# Changing a nanobody against TusA, residue by residue

The target was the sulfur carrier protein TusA from Gilliamella.

Target sequence: MKADKELNTTGLRCPEPIMMVRKTMRELAVGQVLLVIADDLATTRDIPSFCRHMDHELLSSQIECPPFYYWIKKMH

Starting nanobody, numbered sequentially rather than by an antibody scheme: QVQLVESGGGLVQPGGRLRLSCAASGFTGPPLMMQWYRQSPGTERELVAAIFPLVGDTDYGDSVKGRFTISRDNAKTTVYLEMNSLKPEDTATYYCSAMHGGDDYWGRGTQVTVSS

This is the structural model for those sequences.
Amino acid sequence: MKADKELNTTGLRCPEPIMMVRKTMRELAVGQVLLVIADDLATTRDIPSFCRHMDHELLSSQIECPPFYYWIKKMH
Amino acid sequence: QVQLVESGGGLVQPGGRLRLSCAASGFTGPPLMMQWYRQSPGTERELVAAIFPLVGDTDYGDSVKGRFTISRDNAKTTVYLEMNSLKPEDTATYYCSAMHGGDDYWGRGTQVTVSS
């Protein structure tokens, strides 16, 4: 799956990955897709929650084993 | 049971200031992120300010930068919004929200009206 921007948060732990995701999403234009790469297990819970809270679309995720991958589309 | 309770809203003249509070109760520790949103009738809600209570990192909407300050109490369960140099455009219902444990929580809102 293609992304307009990539954000690598490997090596970071809660809350740092979600803080970086929030800041990066603010910089995107509506319709752009962010690829987030993470290895903190907390992101498997926090990223879906963030997408629901911020009304962004989680297009896809690969979370079977680290590193985890999340494709997030900016909807507003 | 989890609750977010906003307070401190009211009527103020342009150029004035207000301090909003959001008290979070029922959480098993500080929330991951707490935020202030605002909404005027007929508009979509707008992010005003956010804080990550454990680390203290903050962020602001462009329309309020330099005028509003988000902060937290020592227990990191109450969040404040200090609003300075208020303008009629700041008139809205202000909502507190929190992310914790994979869930989203919203307060009922407090009205801020800036009018002469």

Every structure and outcome here was computed, with no binding measurement behind any of them.

## 1. p.Asp57Met and p.Gly102Ser

After p.Asp57Met and p.Gly102Ser, predicted affinity was lower than for the parent (the best design so far, here the starting one). In the binder's CDR2 loop, Asp57 had rested against target Met19 and formed a salt bridge with target Lys23. In CDR3, Gly102 had made a backbone hydrogen bond to target Arg52. The candidate could not be placed reliably, and neither change could be blamed alone.

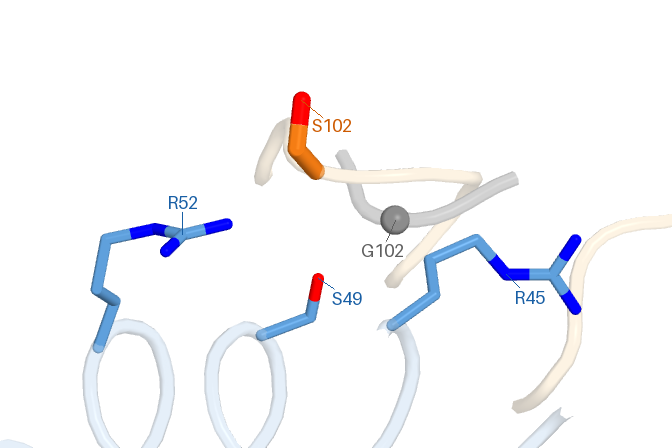
The p.Gly102Ser site, with the old residue in gray, the new in orange, and target Arg45, Ser49 and Arg52 in blue. Here and below, any dashes link polar atoms that lie close in one sampled model; only those that persist from model to model count as bonds in the text.

## 2. p.Asp59Glu and p.Gly102Gln

Combining p.Asp59Glu and p.Gly102Gln was likely a setback. Binder Asp59, in CDR2, had formed salt bridges with the target's helical Arg22 and Arg26. Glutamate kept the charge but lengthened the reach, while glutamine replaced a flexible glycine. Either might have disturbed the fit, but no dependable complex emerged to show how.

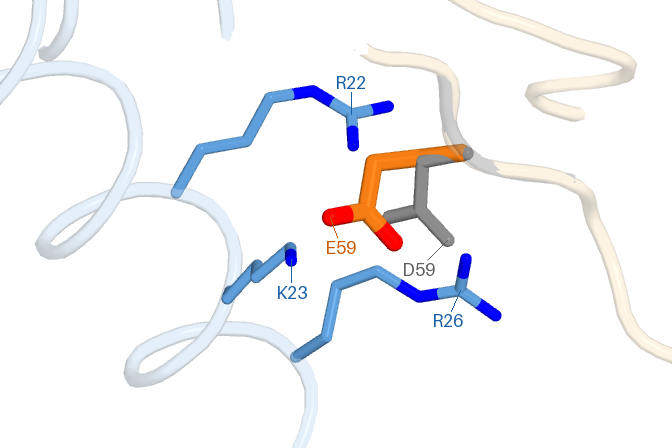
The p.Asp59Glu change, laid onto the parent's pose, with target Arg22, Lys23 and Arg26.

## 3. p.Asp103Asn

Our model suggested that p.Asp103Asn left recognition of the target about the same, so the parent stayed. Asp103 in CDR3 had only grazed target Ser49, and asparagine found no lasting partner. Elsewhere, binder Met33 gained contact with target Met54, while some polar links to target Arg26 and Arg52 disappeared. The charge at 103 seemed dispensable.

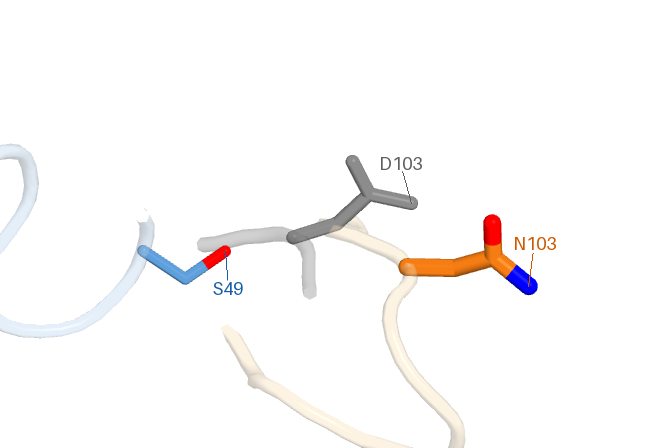
The p.Asp103Asn change beside target Ser49.

## 4. p.Asp57Gln and p.Gly101Ile

With p.Asp57Gln and p.Gly101Ile, computed affinity fell. The first removed the charge facing target Lys23, and the second put a branched side chain where CDR3 had brushed target Arg45. Crowding of that loop was one possible cause, though the candidate's placement was too uncertain to tell.

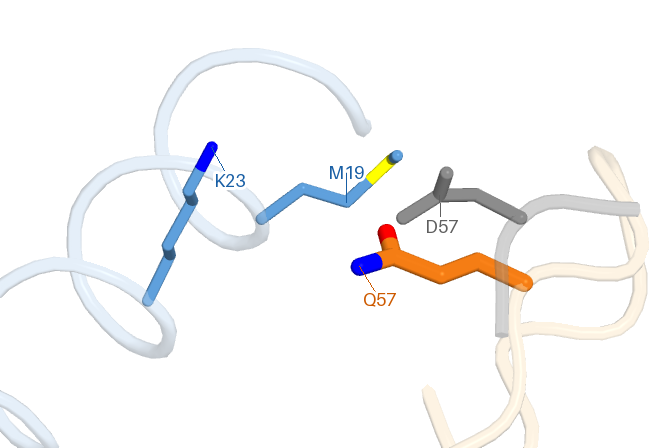
The p.Asp57Gln change with target Met19 and Lys23.

## 5. p.Asp57Thr

On its own, p.Asp57Thr was likely an improvement, and this candidate became the parent. Threonine kept the contact with target Met19 and gave up the salt bridge to target Lys23. Its methyl group may have suited the greasy methionine, and an exposed salt bridge often barely repays the cost of taking water from its charges.

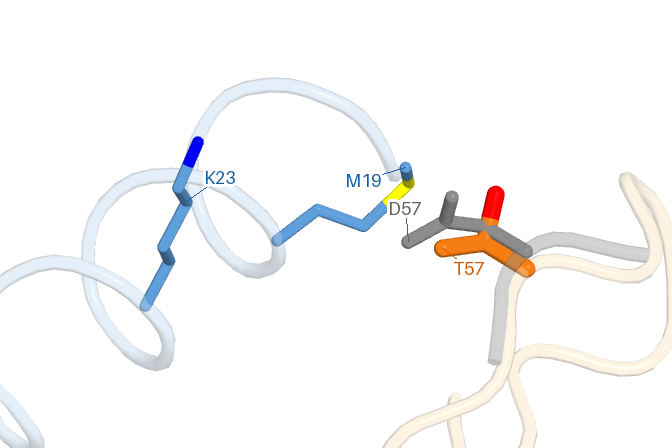
The p.Asp57Thr change with target Met19 and Lys23.

## 6. p.Leu32Arg and p.Phe52Tyr

Our model suggested that p.Leu32Arg with p.Phe52Tyr severely hindered recognition. Leu32 in CDR1 had nestled against target Pro15, Ile18 and Asp46, and Phe52 in CDR2 against target Ile18, Met19 and Arg22. Both changes added polarity opposite a largely hydrophobic patch, which may explain why no convincing binding arrangement remained.

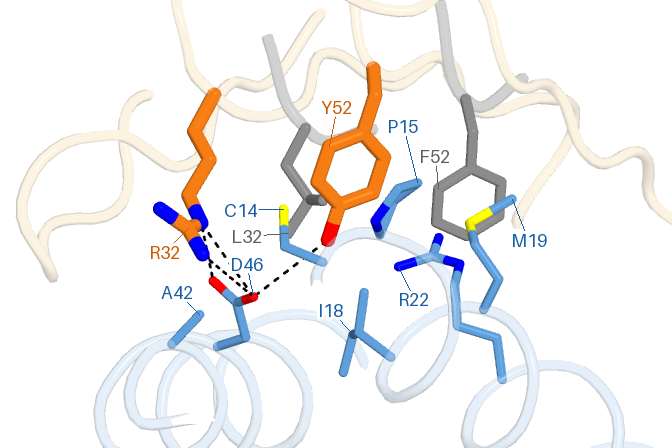
The p.Leu32Arg and p.Phe52Tyr changes among target Cys14, Pro15, Ile18, Met19, Arg22, Ala42 and Asp46.

## 7. p.Gln35Glu and p.Ser97Ala

After p.Gln35Glu and p.Ser97Ala, predicted affinity was higher, and both were kept. Glu35 in CDR1 preserved the hydrogen bond to target His53 and added a salt bridge to target Arg22. Ala97 in CDR3 lacked serine's hydrogen bond to that histidine, and binder Tyr60 lost its backbone bond to target Arg26. The new charge pair may have outweighed these losses, but neither change was tested alone.

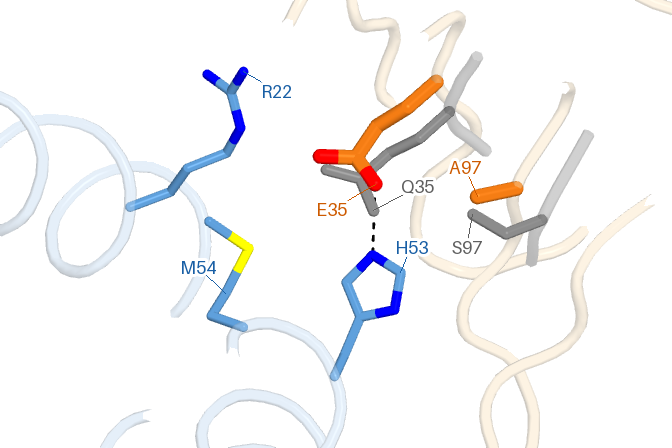
The p.Gln35Glu and p.Ser97Ala changes with target Arg22, His53 and Met54.

## 8. p.Gly102Ser

Taken alone, p.Gly102Ser was likely a step backward. In this parent, Gly102 made backbone hydrogen bonds to target Ser49 and Arg52. Serine retained only the latter, although binder Gly101 picked up a bond to Ser49. Glycine allows backbone angles that other residues resist, so the loop may have needed that freedom.

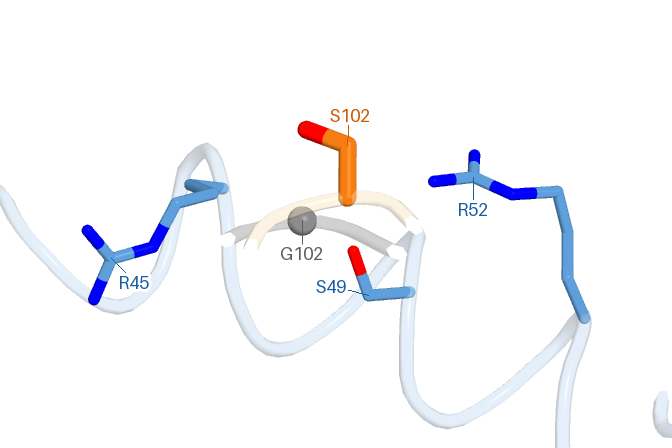
The p.Gly102Ser change near target Arg45, Ser49 and Arg52.

## 9. p.Pro30Ile and p.Asp104Ser

Modelling suggested that p.Pro30Ile and p.Asp104Ser enhanced recognition, and both were carried forward. Position 30 in CDR1 had no persistent target contact before or after. Ser104 in CDR3 lay against target His53 and hydrogen-bonded to it, just as aspartate had. The contacts did not explain the gain.

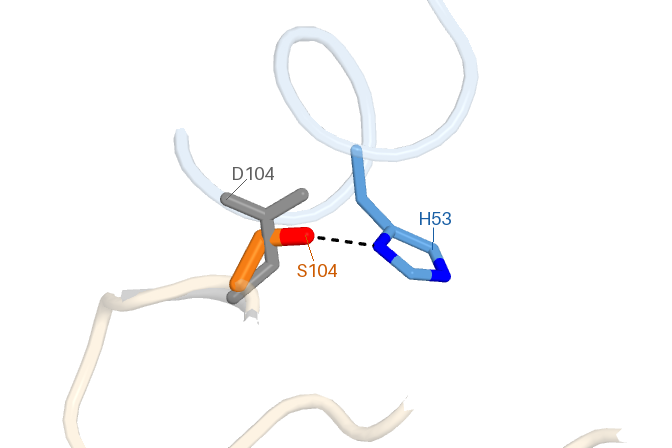
The p.Asp104Ser change beside target His53.

## 10. p.Phe52Ile

After p.Phe52Ile, expected affinity was far lower. The binder's phenylalanine had spanned target Ile18, Met19 and Arg22, and with isoleucine no trustworthy complex was found. Hydrophobicity alone was apparently insufficient, perhaps because a smaller, branched side chain could not cover the same surface as a flat ring.

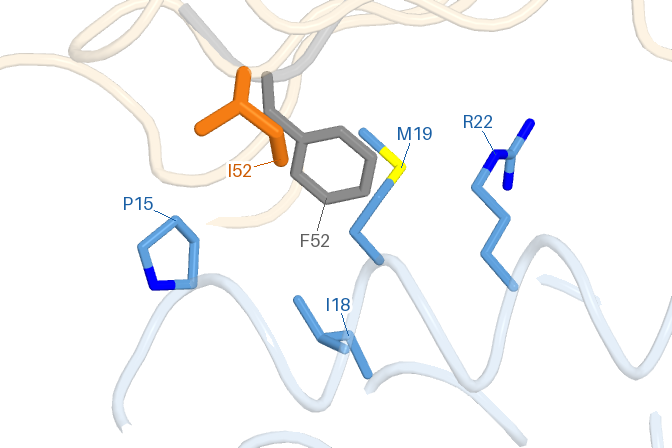
The p.Phe52Ile change with target Pro15, Ile18, Met19 and Arg22.

## 11. p.Phe52Tyr and p.Asp59Tyr

Pairing p.Phe52Tyr with p.Asp59Tyr was likely a major setback. Binder position 52 kept its ring but gained a hydroxyl, while position 59 lost the charge that had paired with target Arg22 and Arg26. The binder's placement became uncertain, and either change could have been responsible.

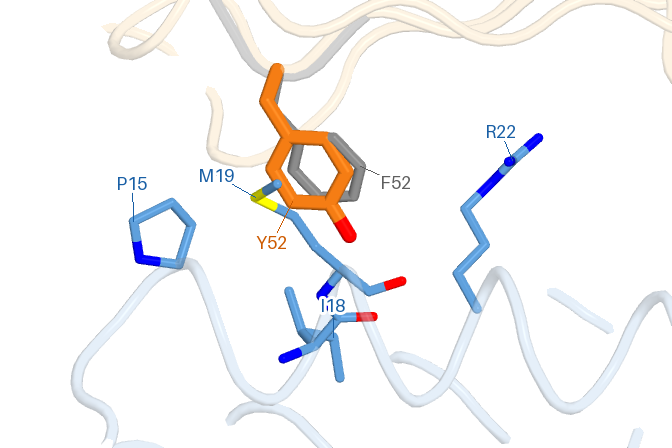
The p.Phe52Tyr change, laid onto the parent's pose, with target Pro15, Ile18, Met19 and Arg22.

## 12. p.Thr57Glu and p.Asp103Ser

Our model suggested that p.Thr57Glu and p.Asp103Ser improved recognition, making this the new parent. Binder Glu57 still leaned on target Met19, plausibly through its methylene groups. Binder Ser103 turned a glancing contact with target Ser49 into a backbone hydrogen bond, while binder Glu35 lost its salt bridge to target Arg22. The credit could not be divided between the changes.

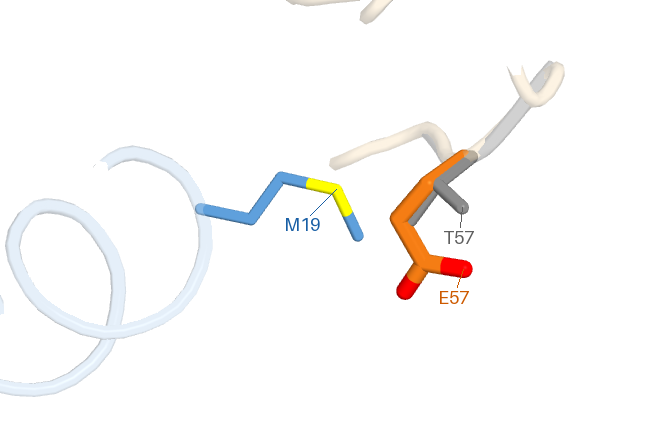
The p.Thr57Glu change beside target Met19.

## 13. p.Phe52Leu and p.Gly101Asp

With p.Phe52Leu and p.Gly101Asp, predicted affinity dropped sharply. Leucine reached target Pro15 and Met19 but let go of Ile18 and Arg22, while the new aspartate paired with target Arg45. Target Arg22 traded binder Asp59 for binder Met33, Glu35 and Tyr37, and binder Val55 slipped off target Met19. The new salt bridges apparently could not make up for the disrupted CDR2 contacts.

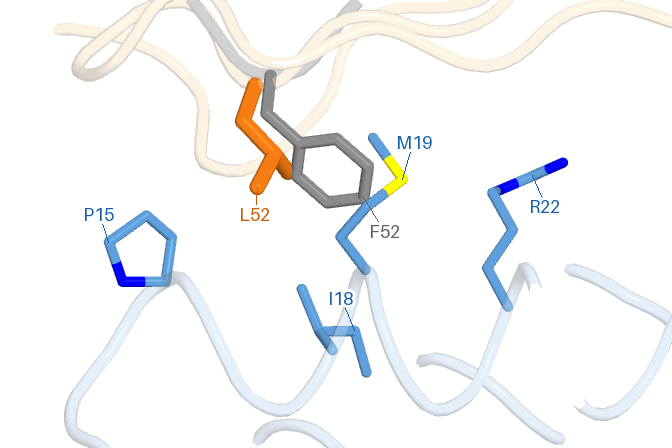
The p.Phe52Leu change with target Pro15, Ile18, Met19 and Arg22.

## 14. p.Ser103Thr

The p.Ser103Thr change was likely a wash and was not kept. The binder's backbone hydrogen bond from this position to target Ser49 faded to a light touch, which suggested that the bond contributed little by itself.

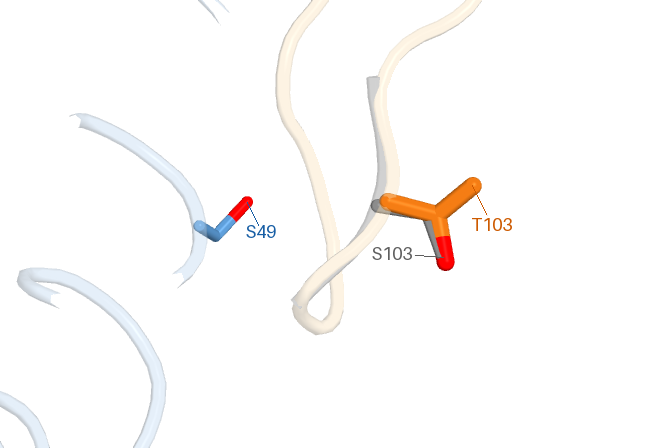
The p.Ser103Thr change beside target Ser49.

## 15. p.Met33Tyr and p.Ser103Asn

In our model, p.Met33Tyr and p.Ser103Asn greatly hindered recognition. Met33 in CDR1 had skimmed target Arg22 and His53. The binder now sat differently, with its Tyr33 against target Pro48 and its Asn103 making no stable contact. Since position 103 had tolerated asparagine earlier, the bulky tyrosine was the likelier cause, though it was not tested alone.

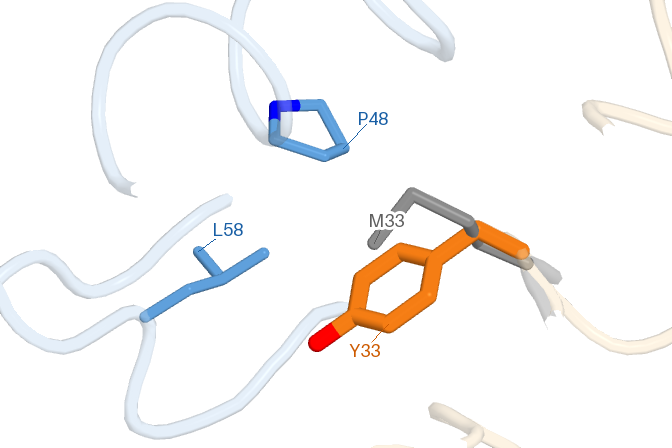
The p.Met33Tyr change, with the parent laid onto the new pose, near target Pro48 and Leu58.

## 16. p.Asp59Ser and p.Ser103Lys

After p.Asp59Ser and p.Ser103Lys, computed affinity was much lower. The binder shifted and neither new residue held on to the target, so these positions lost their salt bridges to target Arg22 and Arg26 and their bond to target Ser49. Removing a negative charge and adding a positive one probably suited this arginine-rich surface poorly.

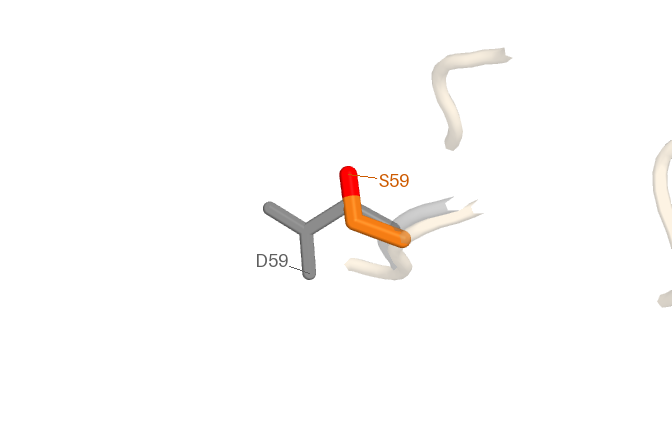
The p.Asp59Ser change, with the parent laid onto the new pose and no target residue near enough to draw.

## 17. p.Gly101Gln

The p.Gly101Gln change likely made little difference, and the parent stayed. Like glycine, glutamine only brushed target Arg45. Binder Glu35 regained its salt bridge to target Arg22 with no clear predicted benefit, a reminder that an extra contact need not improve a design.

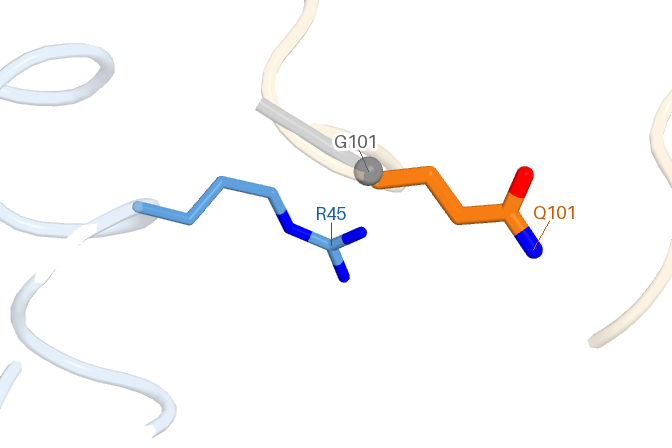
The p.Gly101Gln change near target Arg45.

## 18. p.Leu32Phe

Our model suggested that p.Leu32Phe strongly impaired recognition. The ring kept leucine's contacts with target Pro15 and Ile18 but exchanged target Asp46 for Cys14. Nearby, binder Phe52 lost contact with target Arg22, and binder Val55 with target Met19. The larger residue may have pushed its neighbors out of place.

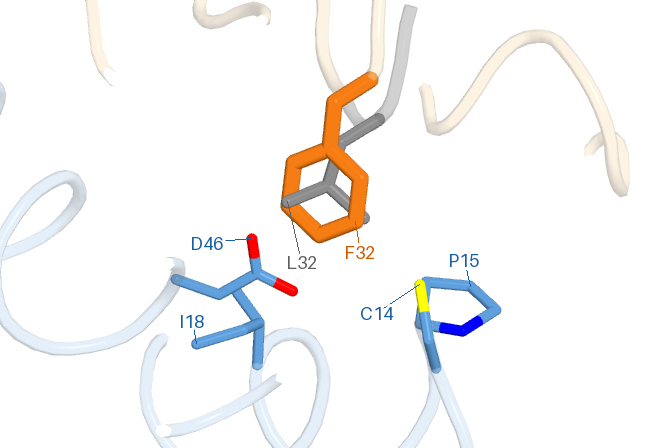
The p.Leu32Phe change with target Cys14, Pro15, Ile18 and Asp46.

## 19. p.Val55Trp and p.Ser104Thr

Following p.Val55Trp and p.Ser104Thr, predicted affinity fell steeply. Val55 in CDR2 had fitted against target Pro15 and Met19, and binder Ser104 had bonded to target His53. Tryptophan may have been too large, but without a reliable structure, threonine's added methyl could not be ruled out.

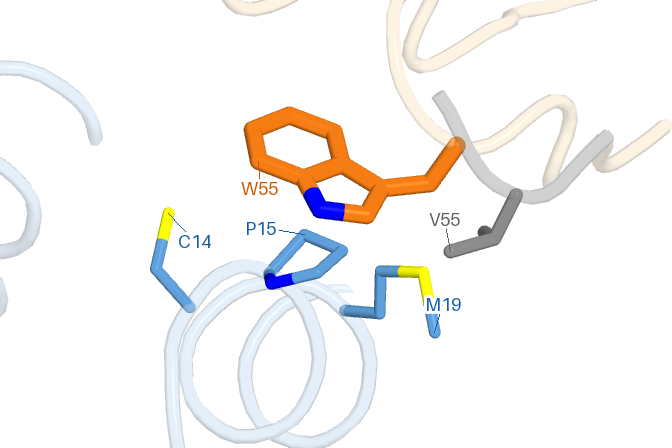
The p.Val55Trp change with target Cys14, Pro15 and Met19.

## The resulting design

The best design was candidate 12, predicted to be far better than the start and modelled with a confident interface. It carried p.Pro30Ile, p.Gln35Glu, p.Asp57Glu (by way of threonine), p.Ser97Ala, p.Asp103Ser and p.Asp104Ser.

Final sequence: QVQLVESGGGLVQPGGRLRLSCAASGFTGIPLMMEWYRQSPGTERELVAAIFPLVGETDYGDSVKGRFTISRDNAKTTVYLEMNSLKPEDTATYYCAAMHGGSSYWGRGTQVTVSS

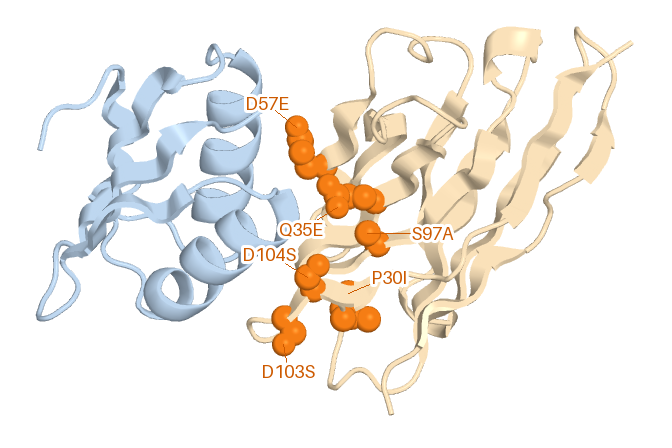
The whole final complex, with the target in pale blue, the binder in pale orange and side chains that differ from the start as orange spheres.

## What TusA wants from a binder

The predictions favored a closely fitted hydrophobic cover for target Pro15, Ile18 and Met19, supplied by binder Leu32, Phe52 and Val55. Shape appeared to matter, since even hydrophobic replacements fared badly at 32 and 52. Beside them, binder position 57 accepted threonine or glutamate against target Met19 and needed no salt bridge.

They also favored a short acidic side chain, binder Asp59, facing target Arg22 and Arg26. Around target His53, the preferred binder offered hydrogen bonds from Glu35 and Ser104 and nonpolar bulk from Met99 and framework Trp106, although the last two were never varied. Flexible binder Gly102 supplied backbone bonds to target Ser49 and Arg52, while binder positions 101 and 103 tolerated some neutral polar substitutions.

The predictions argued against replacing binder Phe52 or Gly102 and against enlarging Leu32. Less directly, because the evidence came from paired changes, they discouraged altering binder Asp59, placing large aromatics at 33 or 55, and adding positive charge opposite the target's arginines.